# Design review: a nanobody against a DUF4469 domain-containing protein from *Bacteroides fragilis*

## The starting design and how it sits

The target is a DUF4469 domain-containing protein from *Bacteroides fragilis*; the chain used here may be one domain of it.

Target sequence: MIKEKVTPHIGLVTDLTTGQIDGKITPGGMVLVTGCNIKIENGNKPVCEAIQLSHQNGEVICIDPPFEMNEPHILKFKIPDSLPTGEYTLTIKTRFAGKDKRLLTQEQTLVYMLKLIREE

The binder is a nanobody, a single antibody domain that reaches its target through loops called CDRs. Its residues are numbered sequentially along the chain, not by an antibody scheme.

Starting binder sequence: QVQLVESGGGLVQAGDSLRLACAASGITSSIKNMGWFRQAPGKEREYIARIRISDGNTYYADSVKGRYTISRDNAKNTAYLQMNSLKPEDTANYYCAALLKNYYTTSARLYDYWGQGTQVTVSS

Predicted starting complex, target first:
């Protein structure tokens, strides 16, 4: 019996500008992602592309380290302020398997749908 | 302030190779990423590649993957774009860009500084 879940997953994405958890995100603000085993850790590979925002128009933005927070249950990072509004896919890639555990052999990909909205 | 100057463009035949250079000057220690874009007449500026200054990590658009290589020489503050197996559809004005922020992007509007461009024309 597998005793502990090692597969990362996203629980909530909070817009720290508004406090909303409904997937609407303010460009230029901070985002808090909570979940299980979401720490960005990929061994010796650079961690570029580990946090991506992909607009439906084909534009891709990747958040470079260091992140404001990068812990097993919490990621925190800033959304660039010049992004176009609209639908985005947030993609998180990690091999983290838990504190004091070997990295996963396969990189896990988490996705979350966001809508970037400018208030007013 | 950062200034970027591209060089190395020209007229070549399909299948040829060409190497572009982008010399950076000014406060170059603030640059986090250097990238290349291109723009064909009547089209929007298209992302080609970027290199992260801190570790040399690279990222390429699918349209050029395997044919183009981005690199840099830190001592000269210069980024290079090696373009192999050129096709007529690669004809465009090629622009160098610099980004001073903790991300990279395929979106041109987020880059902080731009060069004036260098023309690459590939004849059939």
């Amino acid at each position: 019996m597998i005793k502990e879940k090692v597969t990362p997953h996203i629980g909530l994405v909070t817009d720290l500008t508004t406090g909303q958890i409904d997937g609407k995100i303010t460009p230029g603000g901070m985002v808090l992602v909570t979940g299980c085993n979401i720490k960005i850790e990929n061994g010796n590979k650079p961690v570029c592309e580990a946090i991506q925002l992909s607009h439906q128009n084909g534009e891709v933005i990747c958040i470079d380290p260091p992140f404001e927070m990068n812990e097993p249950h919490i990621l925190k990072f800033k959304i660039p302020d010049s992004l176009p509004t609209g639908e985005y896919t947030l993609t998180i890639k990690t091999r983290f398997a838990g504190k004091d555990k070997r990295l996963l052999t396969q990189e896990q990909t988490l996705v979350y749908m966001l809508k970037l909205i400018r208030e007013e | 302030q950062v200034q970027l100057v591209e060089s190395g463009g020209g007229l070549v035949q399909a299948g040829d190779s060409l190497r572009l250079a982008c010399a950076a000057s000014g406060i170059t220690s603030s640059i986090k990423n250097m990238g290349w874009f291109r723009q064909a007449p009547g089209k929007e500026r298209e992302y080609i590649a970027r290199i992260r200054i801190s570790d040399g990590n690279t990222y390429y658009a699918d349209s050029v993957k395997g044919r183009y290589t981005i690199s840099r020489d830190n001592a000269k503050n210069t980024a290079y774009l090696q373009m192999n197996s050129l096709k007529p559809e690669d004809t465009a004005n090629y622009y160098c860009a610099a980004l001073l922020k903790n991300y990279y992007t395929t979106s041109a509007r987020l880059y902080d500084y731009w060069g004036q461009g260098t023309q690459v024309t590939v004849s059939s």

Every structure and every binding outcome below was computed by a model judging predicted interfaces; none was measured.

In the starting model, CDR3 lay along the target strand running from Gly58 to Cys62. Binder residues Asn102, Tyr104 and Thr106 made backbone-to-backbone hydrogen bonds with target Asp64, Cys62 and Val60, respectively. Tyr103 packed against Ile61, Ile63 and Pro80, while Tyr104 also hydrogen-bonded to Glu49. The side chain of Thr105 bonded to the backbone of Val60. Further along, Ser107 rested on Glu59, Arg109 reached the Ser82 backbone and Pro84, and Leu110 touched Ser82. From CDR2, Arg52 formed a salt bridge with Asp64, Asn57 lay against Pro46 and Cys48, and Tyr59 against Glu49.

## Trial 1: Tyr104Trp/Ser107Val/Arg109Gln

These substitutions all fell in CDR3. Tyr104 packed on target Glu49 and Cys62 and hydrogen-bonded to both, Ser107 sat against Glu59, and Arg109 bonded to the backbone of Ser82 and packed on Pro84.

Predicted affinity rose, and the triple variant became the working design. Trp104 kept its backbone pairing with Cys62 but lost Glu49. Gln109 held no lasting contact. Val107 stayed on Glu59 and added Ile61 and Pro84. A likely contributor is the nonpolar valine meeting those nonpolar neighbors, though the substitutions were not separated.

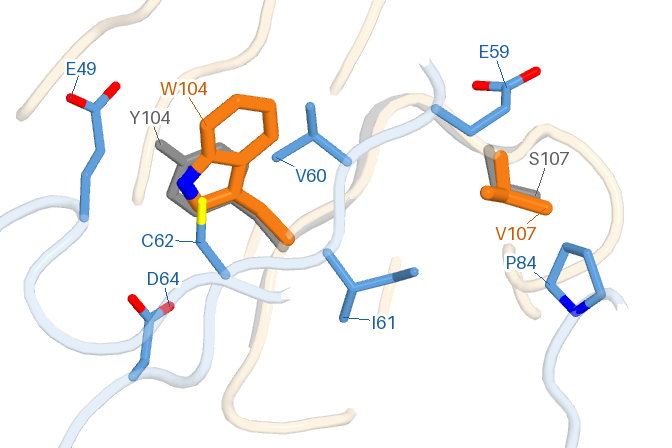
Close-up of Tyr104Trp and Ser107Val, with the old side chains in gray, the new ones in orange and target residues including Glu49, Glu59, Ile61 and Pro84 in blue. Dashes in these pictures mark polar contacts in a single prediction; some don't hold up in repeat predictions, and the text doesn't count them.

## Trial 2: Trp104Tyr/Thr106Asn/Gln109Arg

Here positions 104 and 109 returned to their starting residues while Thr106 became asparagine. In the working design, Trp104 packed on Cys62 and paired with its backbone. Thr106 hydrogen-bonded to Glu59 and to the backbone of Val60, and Gln109 touched nothing steadily.

Predicted affinity fell sharply, so the working design was kept. The model gave no trustworthy placement for the variant, which leaves no contacts to explain the drop. Tyr104 and Arg109 had both been present at the start, but beside Ser107 and Thr106, so the combination may matter more than any one residue.

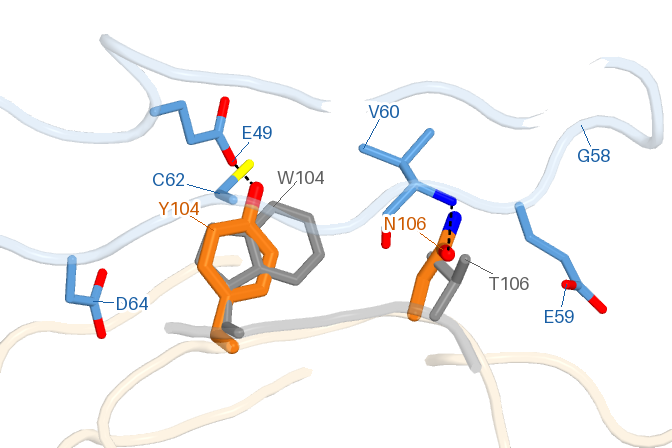
Close-up of Trp104Tyr and Thr106Asn near target residues Glu49, Glu59, Val60 and Cys62.

## Trial 3: Tyr103Gly/Thr106Asn/Gln109Arg

Trp104 stayed this time, and Tyr103 became glycine alongside the same changes at 106 and 109. Tyr103 had packed on target Ile61, Ile63 and Pro80; Thr106 and Gln109 were as described in the previous trial.

Predicted affinity rose, and this variant became the working design. The whole binder shifted on the target. Gly103 now made a backbone hydrogen bond to Asp64. The Asn106 side chain bonded to the backbone of Gly58 and Val60 and lay on Glu59, and Arg109 formed a salt bridge with Glu59. In CDR2, Arg52 exchanged its salt bridge with Asp64 for one with Glu49, while Asn57 left Cys48. The opposite charges of Arg109 and Glu59 plausibly help hold this new placement, but the gain belongs to the set.

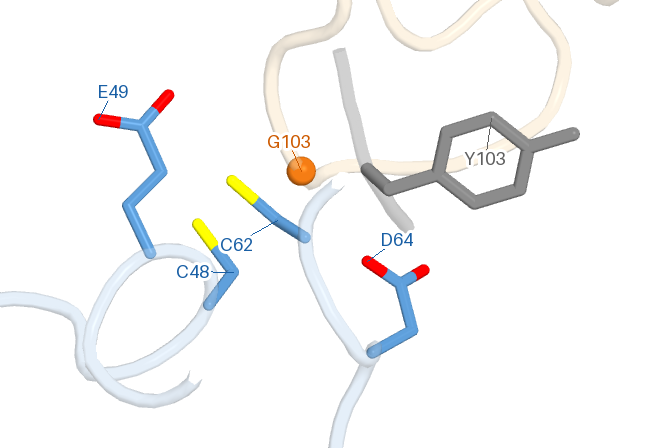
Close-up of Tyr103Gly, with the old binder laid onto the new pose, near target residues Cys48, Glu49, Cys62 and Asp64.

## Trial 4: Ile53Leu/Trp104Tyr

Ile53, in CDR2, had no steady target contact. In the shifted pose, Trp104 packed on Glu49 and Val60, with backbone hydrogen bonds to Glu49 and Cys62.

This pair brought another rise in predicted affinity and was carried forward. Leu53 still touched nothing steadily, and Tyr104 reproduced the tryptophan's contacts, so the contacts do not explain the gain. One comparison is instructive: the new working design differs from the failed variant of trial 2 only in having Leu53 and Gly103 in place of Ile53 and Tyr103.

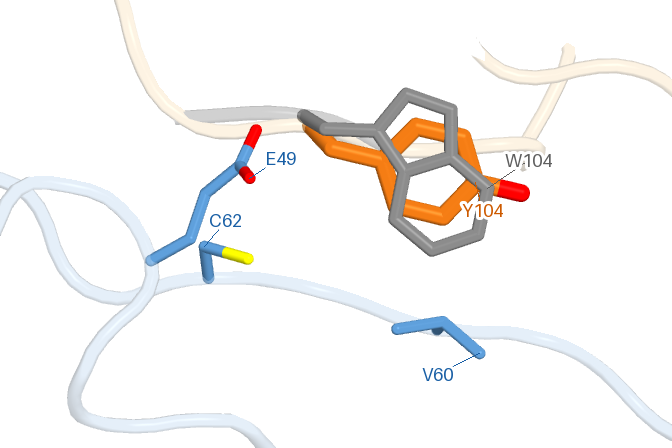
Close-up of Trp104Tyr near target residues Glu49, Val60 and Cys62.

## Trial 5: Arg50Leu/Tyr104Thr/Thr105Ser

Arg50, in CDR2, held a salt bridge with target Glu49. Tyr104 packed on Glu49 and Val60, and the side chain of Thr105 hydrogen-bonded to the backbone of Val60.

Predicted affinity dropped steeply, and the variant was set aside. No dependable pose emerged. Leucine has no charge to pair with Glu49, a probable part of the loss, although three positions changed together.

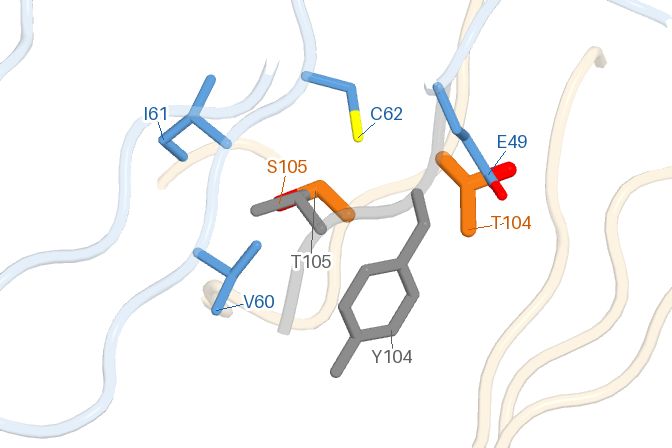
Close-up of Tyr104Thr and Thr105Ser, with the variant laid onto the earlier design's pose, near target residues Glu49, Val60, Ile61 and Cys62.

## Trial 6: Arg52Leu/Gly103Gln/Val107Asn

Arg52 also paired with Glu49. Gly103 offered its backbone to Asp64, and Val107 packed on Glu59 and Ile61.

The outcome was a large fall in predicted affinity, leaving the working design unchanged. The model could not place the variant with confidence. Leu52 would forfeit the charge pairing with Glu49, which may have contributed; the shares of the other substitutions are unknown.

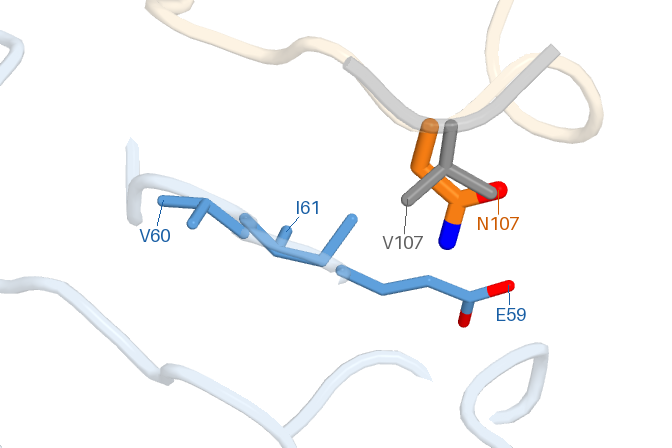
Close-up of Val107Asn, with the variant laid onto the earlier design's pose, near target residues Glu59, Val60 and Ile61.

## Trial 7: Asp55Glu/Tyr104Thr

Asp55, in CDR2, made only marginal contact with target Pro46. Tyr104 had its packing on Glu49 and Val60 and its backbone bonds to Glu49 and Cys62.

Predicted affinity again fell far below that of the working design, which stayed in place. Here the new contacts could be read. Glu55 packed on Pro46 and Tyr59 gained a hydrogen bond to Glu49, but Thr104 merely grazed its surroundings. Arg50 lost its salt bridge with Glu49, and Lys101 came away from Asp64. Threonine is smaller than tyrosine and has no aromatic ring, which probably explains the thinner contact at 104.

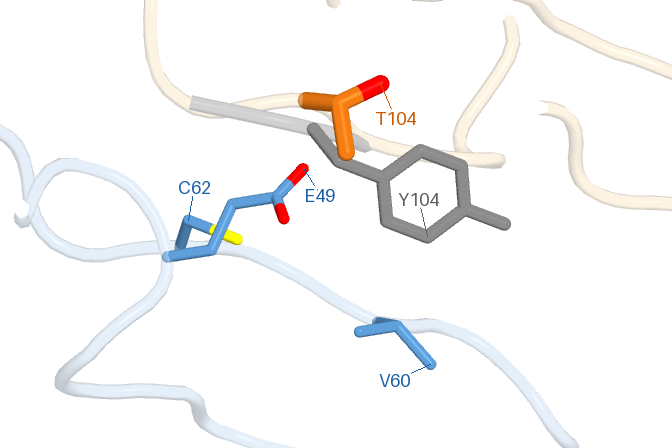
Close-up of Tyr104Thr near target residues Glu49, Val60 and Cys62.

## Trial 8: Arg52Glu/Asn102His/Val107Pro

Arg52 was paired with Glu49, Asn102 packed on Cys48 and made a backbone hydrogen bond to Asp64, and Val107 rested on Glu59 and Ile61.

Predicted affinity went down by a wide margin, and nothing was carried forward. The pose was unreliable. Glu52 would set a negative charge near negatively charged Glu49, a likely source of repulsion, but the histidine and proline cannot be cleared of blame.

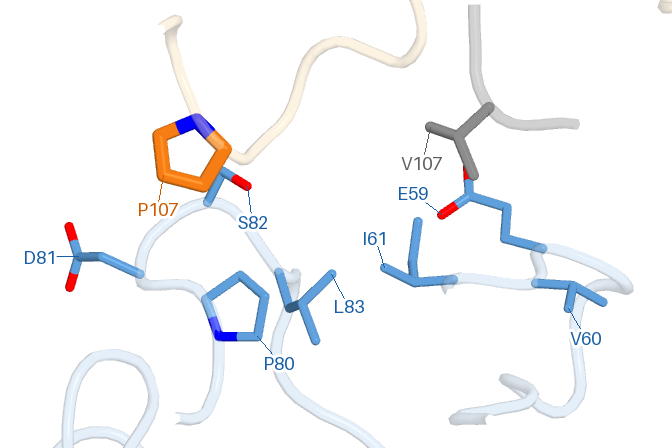
Close-up of Val107Pro, with the variant laid onto the earlier design's pose, near target residues Glu59, Val60, Ile61 and Ser82.

## Trial 9: Lys101Met/Gly103Glu/Tyr104Ile

Three neighbors in CDR3 changed. Lys101 packed on target Asp64, Gly103 bonded to Asp64 through its backbone, and Tyr104 lay on Glu49 and Val60.

A severe fall in predicted affinity followed, and the working design stood. The model found no convincing arrangement for the new side chains. Glu103 would bring negative charge close to Asp64, which may be unfavorable; the separate effects remain unresolved.

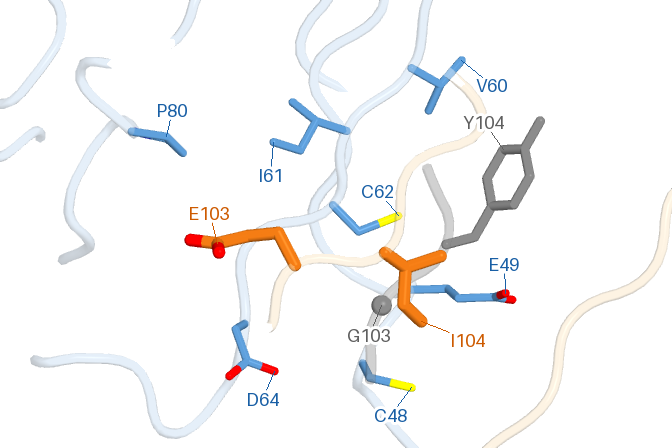
Close-up of Tyr104Ile and Gly103Glu near target residues Glu49, Val60, Cys62 and Asp64.

## Trial 10: Gly103Gln/Val107Asp

Gly103 kept its backbone bond to Asp64, and Val107 its packing on Glu59 and Ile61, until these two substitutions.

Predicted affinity sank far below the working design, which was retained. With no credible pose, the reason can only be inferred: Asp107 would put a negative charge beside Glu59. Gln103 had also been present in the failed variant of trial 6.

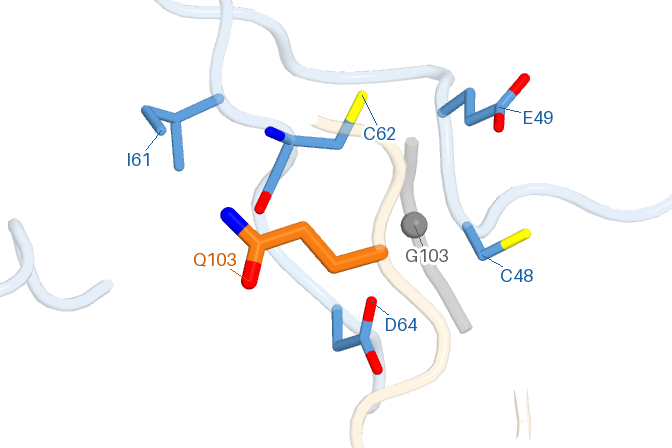
Close-up of Gly103Gln, with the variant laid onto the earlier design's pose, near target residues Cys48, Glu49, Cys62 and Asp64.

## Trial 11: Lys101Ile/Gly103Leu/Leu110Tyr

Lys101 and Gly103 both engaged Asp64, the first by packing and the second through its backbone. Leu110 packed on Ile61.

Predicted affinity was much lower, so the variant was dropped. Its placement was too uncertain to interpret. Isoleucine lacks the positive charge that lysine holds near Asp64, one possible factor among the three changes.

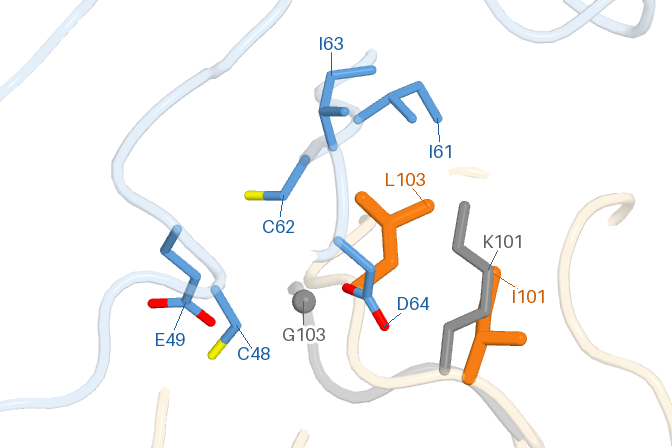
Close-up of Gly103Leu and Lys101Ile, with the variant laid onto the earlier design's pose, near target residues Cys48, Ile61, Ile63 and Asp64.

## Trial 12: Lys101His/Asn106Arg/Val107Tyr

Lys101 lay against Asp64. The side chain of Asn106 hydrogen-bonded to the backbone of Gly58 and Val60, and Val107 packed on Glu59 and Ile61.

Predicted affinity collapsed relative to the working design, which was kept. No solid pose was available. Arginine and tyrosine are much larger than the residues they replaced, so crowding is plausible, though unproven.

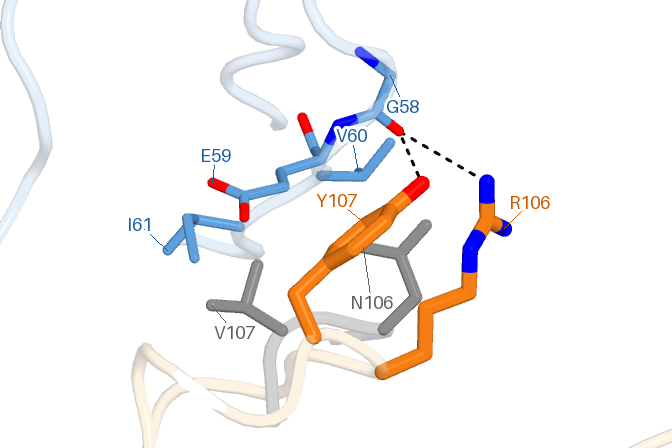
Close-up of Val107Tyr and Asn106Arg near target residues Gly58, Glu59, Val60 and Ile61.

## Trial 13: Val107Ala/Leu110His

Val107 packed on Glu59 and Ile61, and Leu110 on Ile61.

Predicted affinity rose, and the pair entered the working design. Ala107 kept Glu59 but gave up Ile61, His110 stayed on Ile61, and Arg109 gained contact with Ser82. These modest shifts do not clearly explain the improvement, nor show which substitution drove it.

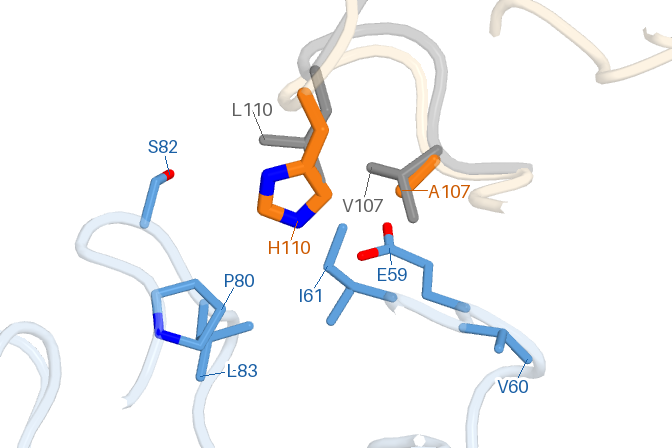
Close-up of Val107Ala and Leu110His near target residues Glu59, Ile61, Ser82 and Leu83.

## Trial 14: Arg50Asp/Tyr104Arg

Arg50 formed its salt bridge with Glu49, and Tyr104 packed on Glu49 and Val60 while bonding through its backbone to Glu49 and Cys62.

Predicted affinity fell heavily, and the working design did not change. The variant had no reliable pose. Asp50 would replace attraction to Glu49 with likely repulsion, but the loss of Tyr104 is entangled with it.

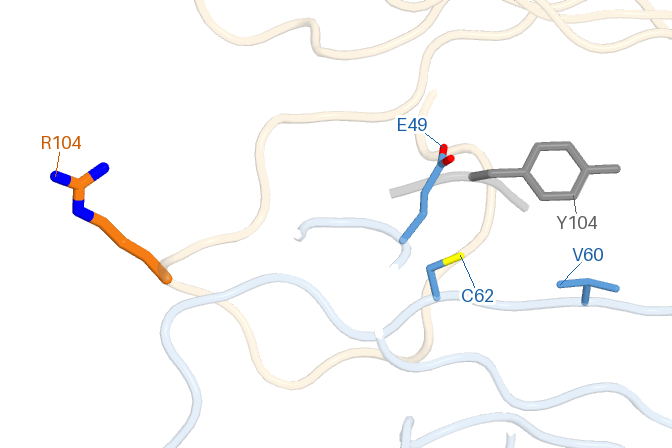
Close-up of Tyr104Arg, with the variant laid onto the earlier design's pose, near target residues Glu49, Val60 and Cys62.

## Trial 15: Asn102Tyr/Arg109Asn

Asn102 packed on Cys48 and bonded to Asp64 through its backbone. Arg109 held its salt bridge with Glu59 and packed on Ser82 and Pro84.

Another large decline in predicted affinity left the working design as it was. The model settled on no firm placement. Asn109 is uncharged and could not keep the salt bridge with Glu59, a reasonable partial explanation; the effect of Tyr102 is not isolated.

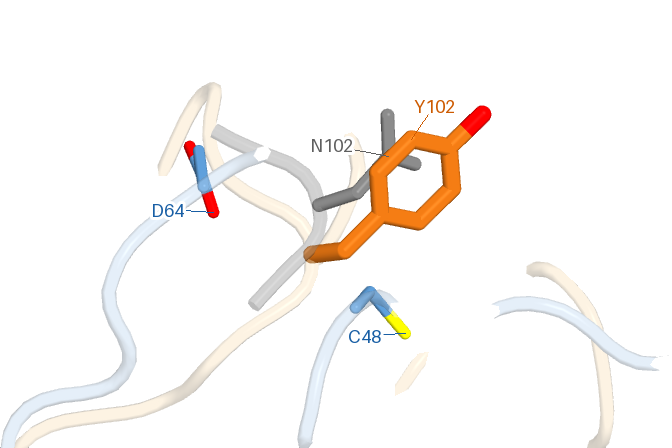
Close-up of Asn102Tyr near target residues Cys48 and Asp64.

## Trial 16: Gly103Tyr/Ala107Ser

Both positions returned to their starting residues. Gly103 had its backbone bond to Asp64, and Ala107 its packing on Glu59.

Predicted affinity fell far below the working design, and the substitutions were not kept. No confident contacts could be assigned. The bulk of tyrosine may not fit at 103 in the shifted pose, although serine changed at the same time.

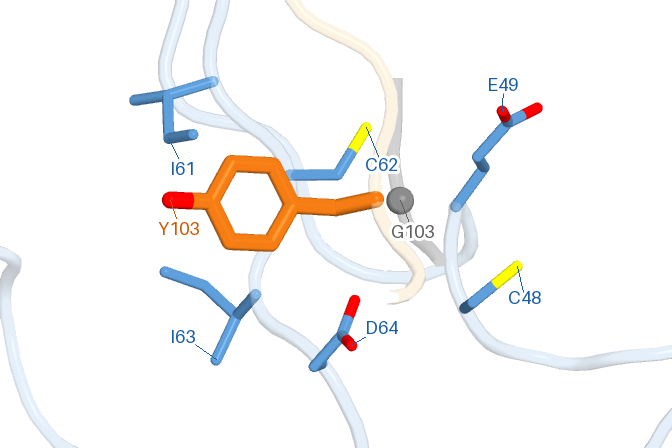
Close-up of Gly103Tyr, with the variant laid onto the earlier design's pose, near target residues Cys48, Glu49, Cys62 and Asp64.

## The overall best design

The best design was the one formed in trial 13. It differs from the start by Ile53Leu, Tyr103Gly, Thr106Asn, Ser107Ala and Leu110His, and its predicted affinity is far higher.

Final binder sequence: QVQLVESGGGLVQAGDSLRLACAASGITSSIKNMGWFRQAPGKEREYIARIRLSDGNTYYADSVKGRYTISRDNAKNTAYLQMNSLKPEDTANYYCAALLKNGYTNAARHYDYWGQGTQVTVSS

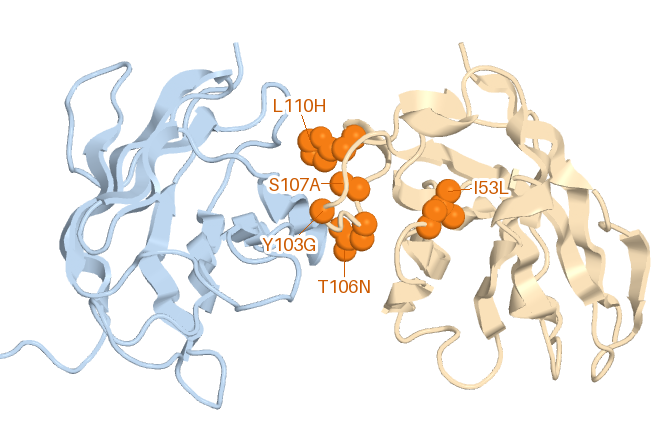
The whole final complex, with the target in pale blue, the binder in pale orange and the side chains that differ from the start as orange spheres.

## What this target wants from a binder

The predictions favor a CDR3 that runs along the Gly58–Cys62 strand, with CDR2 arginines beside it. Most lessons rest on substitutions made together, so they are leanings, not rules.

Positive charge suits the acidic residues around the strand. Arg50 and Arg52 both pair with Glu49, and every variant that replaced either with leucine or an acid did far worse. Arg109 pairs with Glu59 in the final pose; glutamine was tolerated there only in the earlier pose. Lys101 lies near Asp64, and no replacement tried there succeeded.

Position 103 favors glycine once the binder has shifted. Glutamine, glutamate, leucine and tyrosine all appeared in variants that fell sharply. Position 104 favors a large aromatic side chain: tyrosine and tryptophan both served, whereas threonine, isoleucine and arginine accompanied large losses. Asn102 is best left alone, since histidine and tyrosine fared badly in combination.

Asn106 suits the strand backbone at Gly58 and Val60, but it succeeded only alongside Gly103. At 107, small or modest nonpolar residues, alanine or valine, look safest; asparagine, aspartate, proline and tyrosine all came with steep falls. Position 110 accepts leucine or histidine against Ile61, while tyrosine failed in company. Thr105, bonded to the Val60 backbone, has little evidence against change but no reason for it.

Above all, the predictions warn against acidic residues facing Glu49, Glu59 or Asp64, and against bulk at position 103.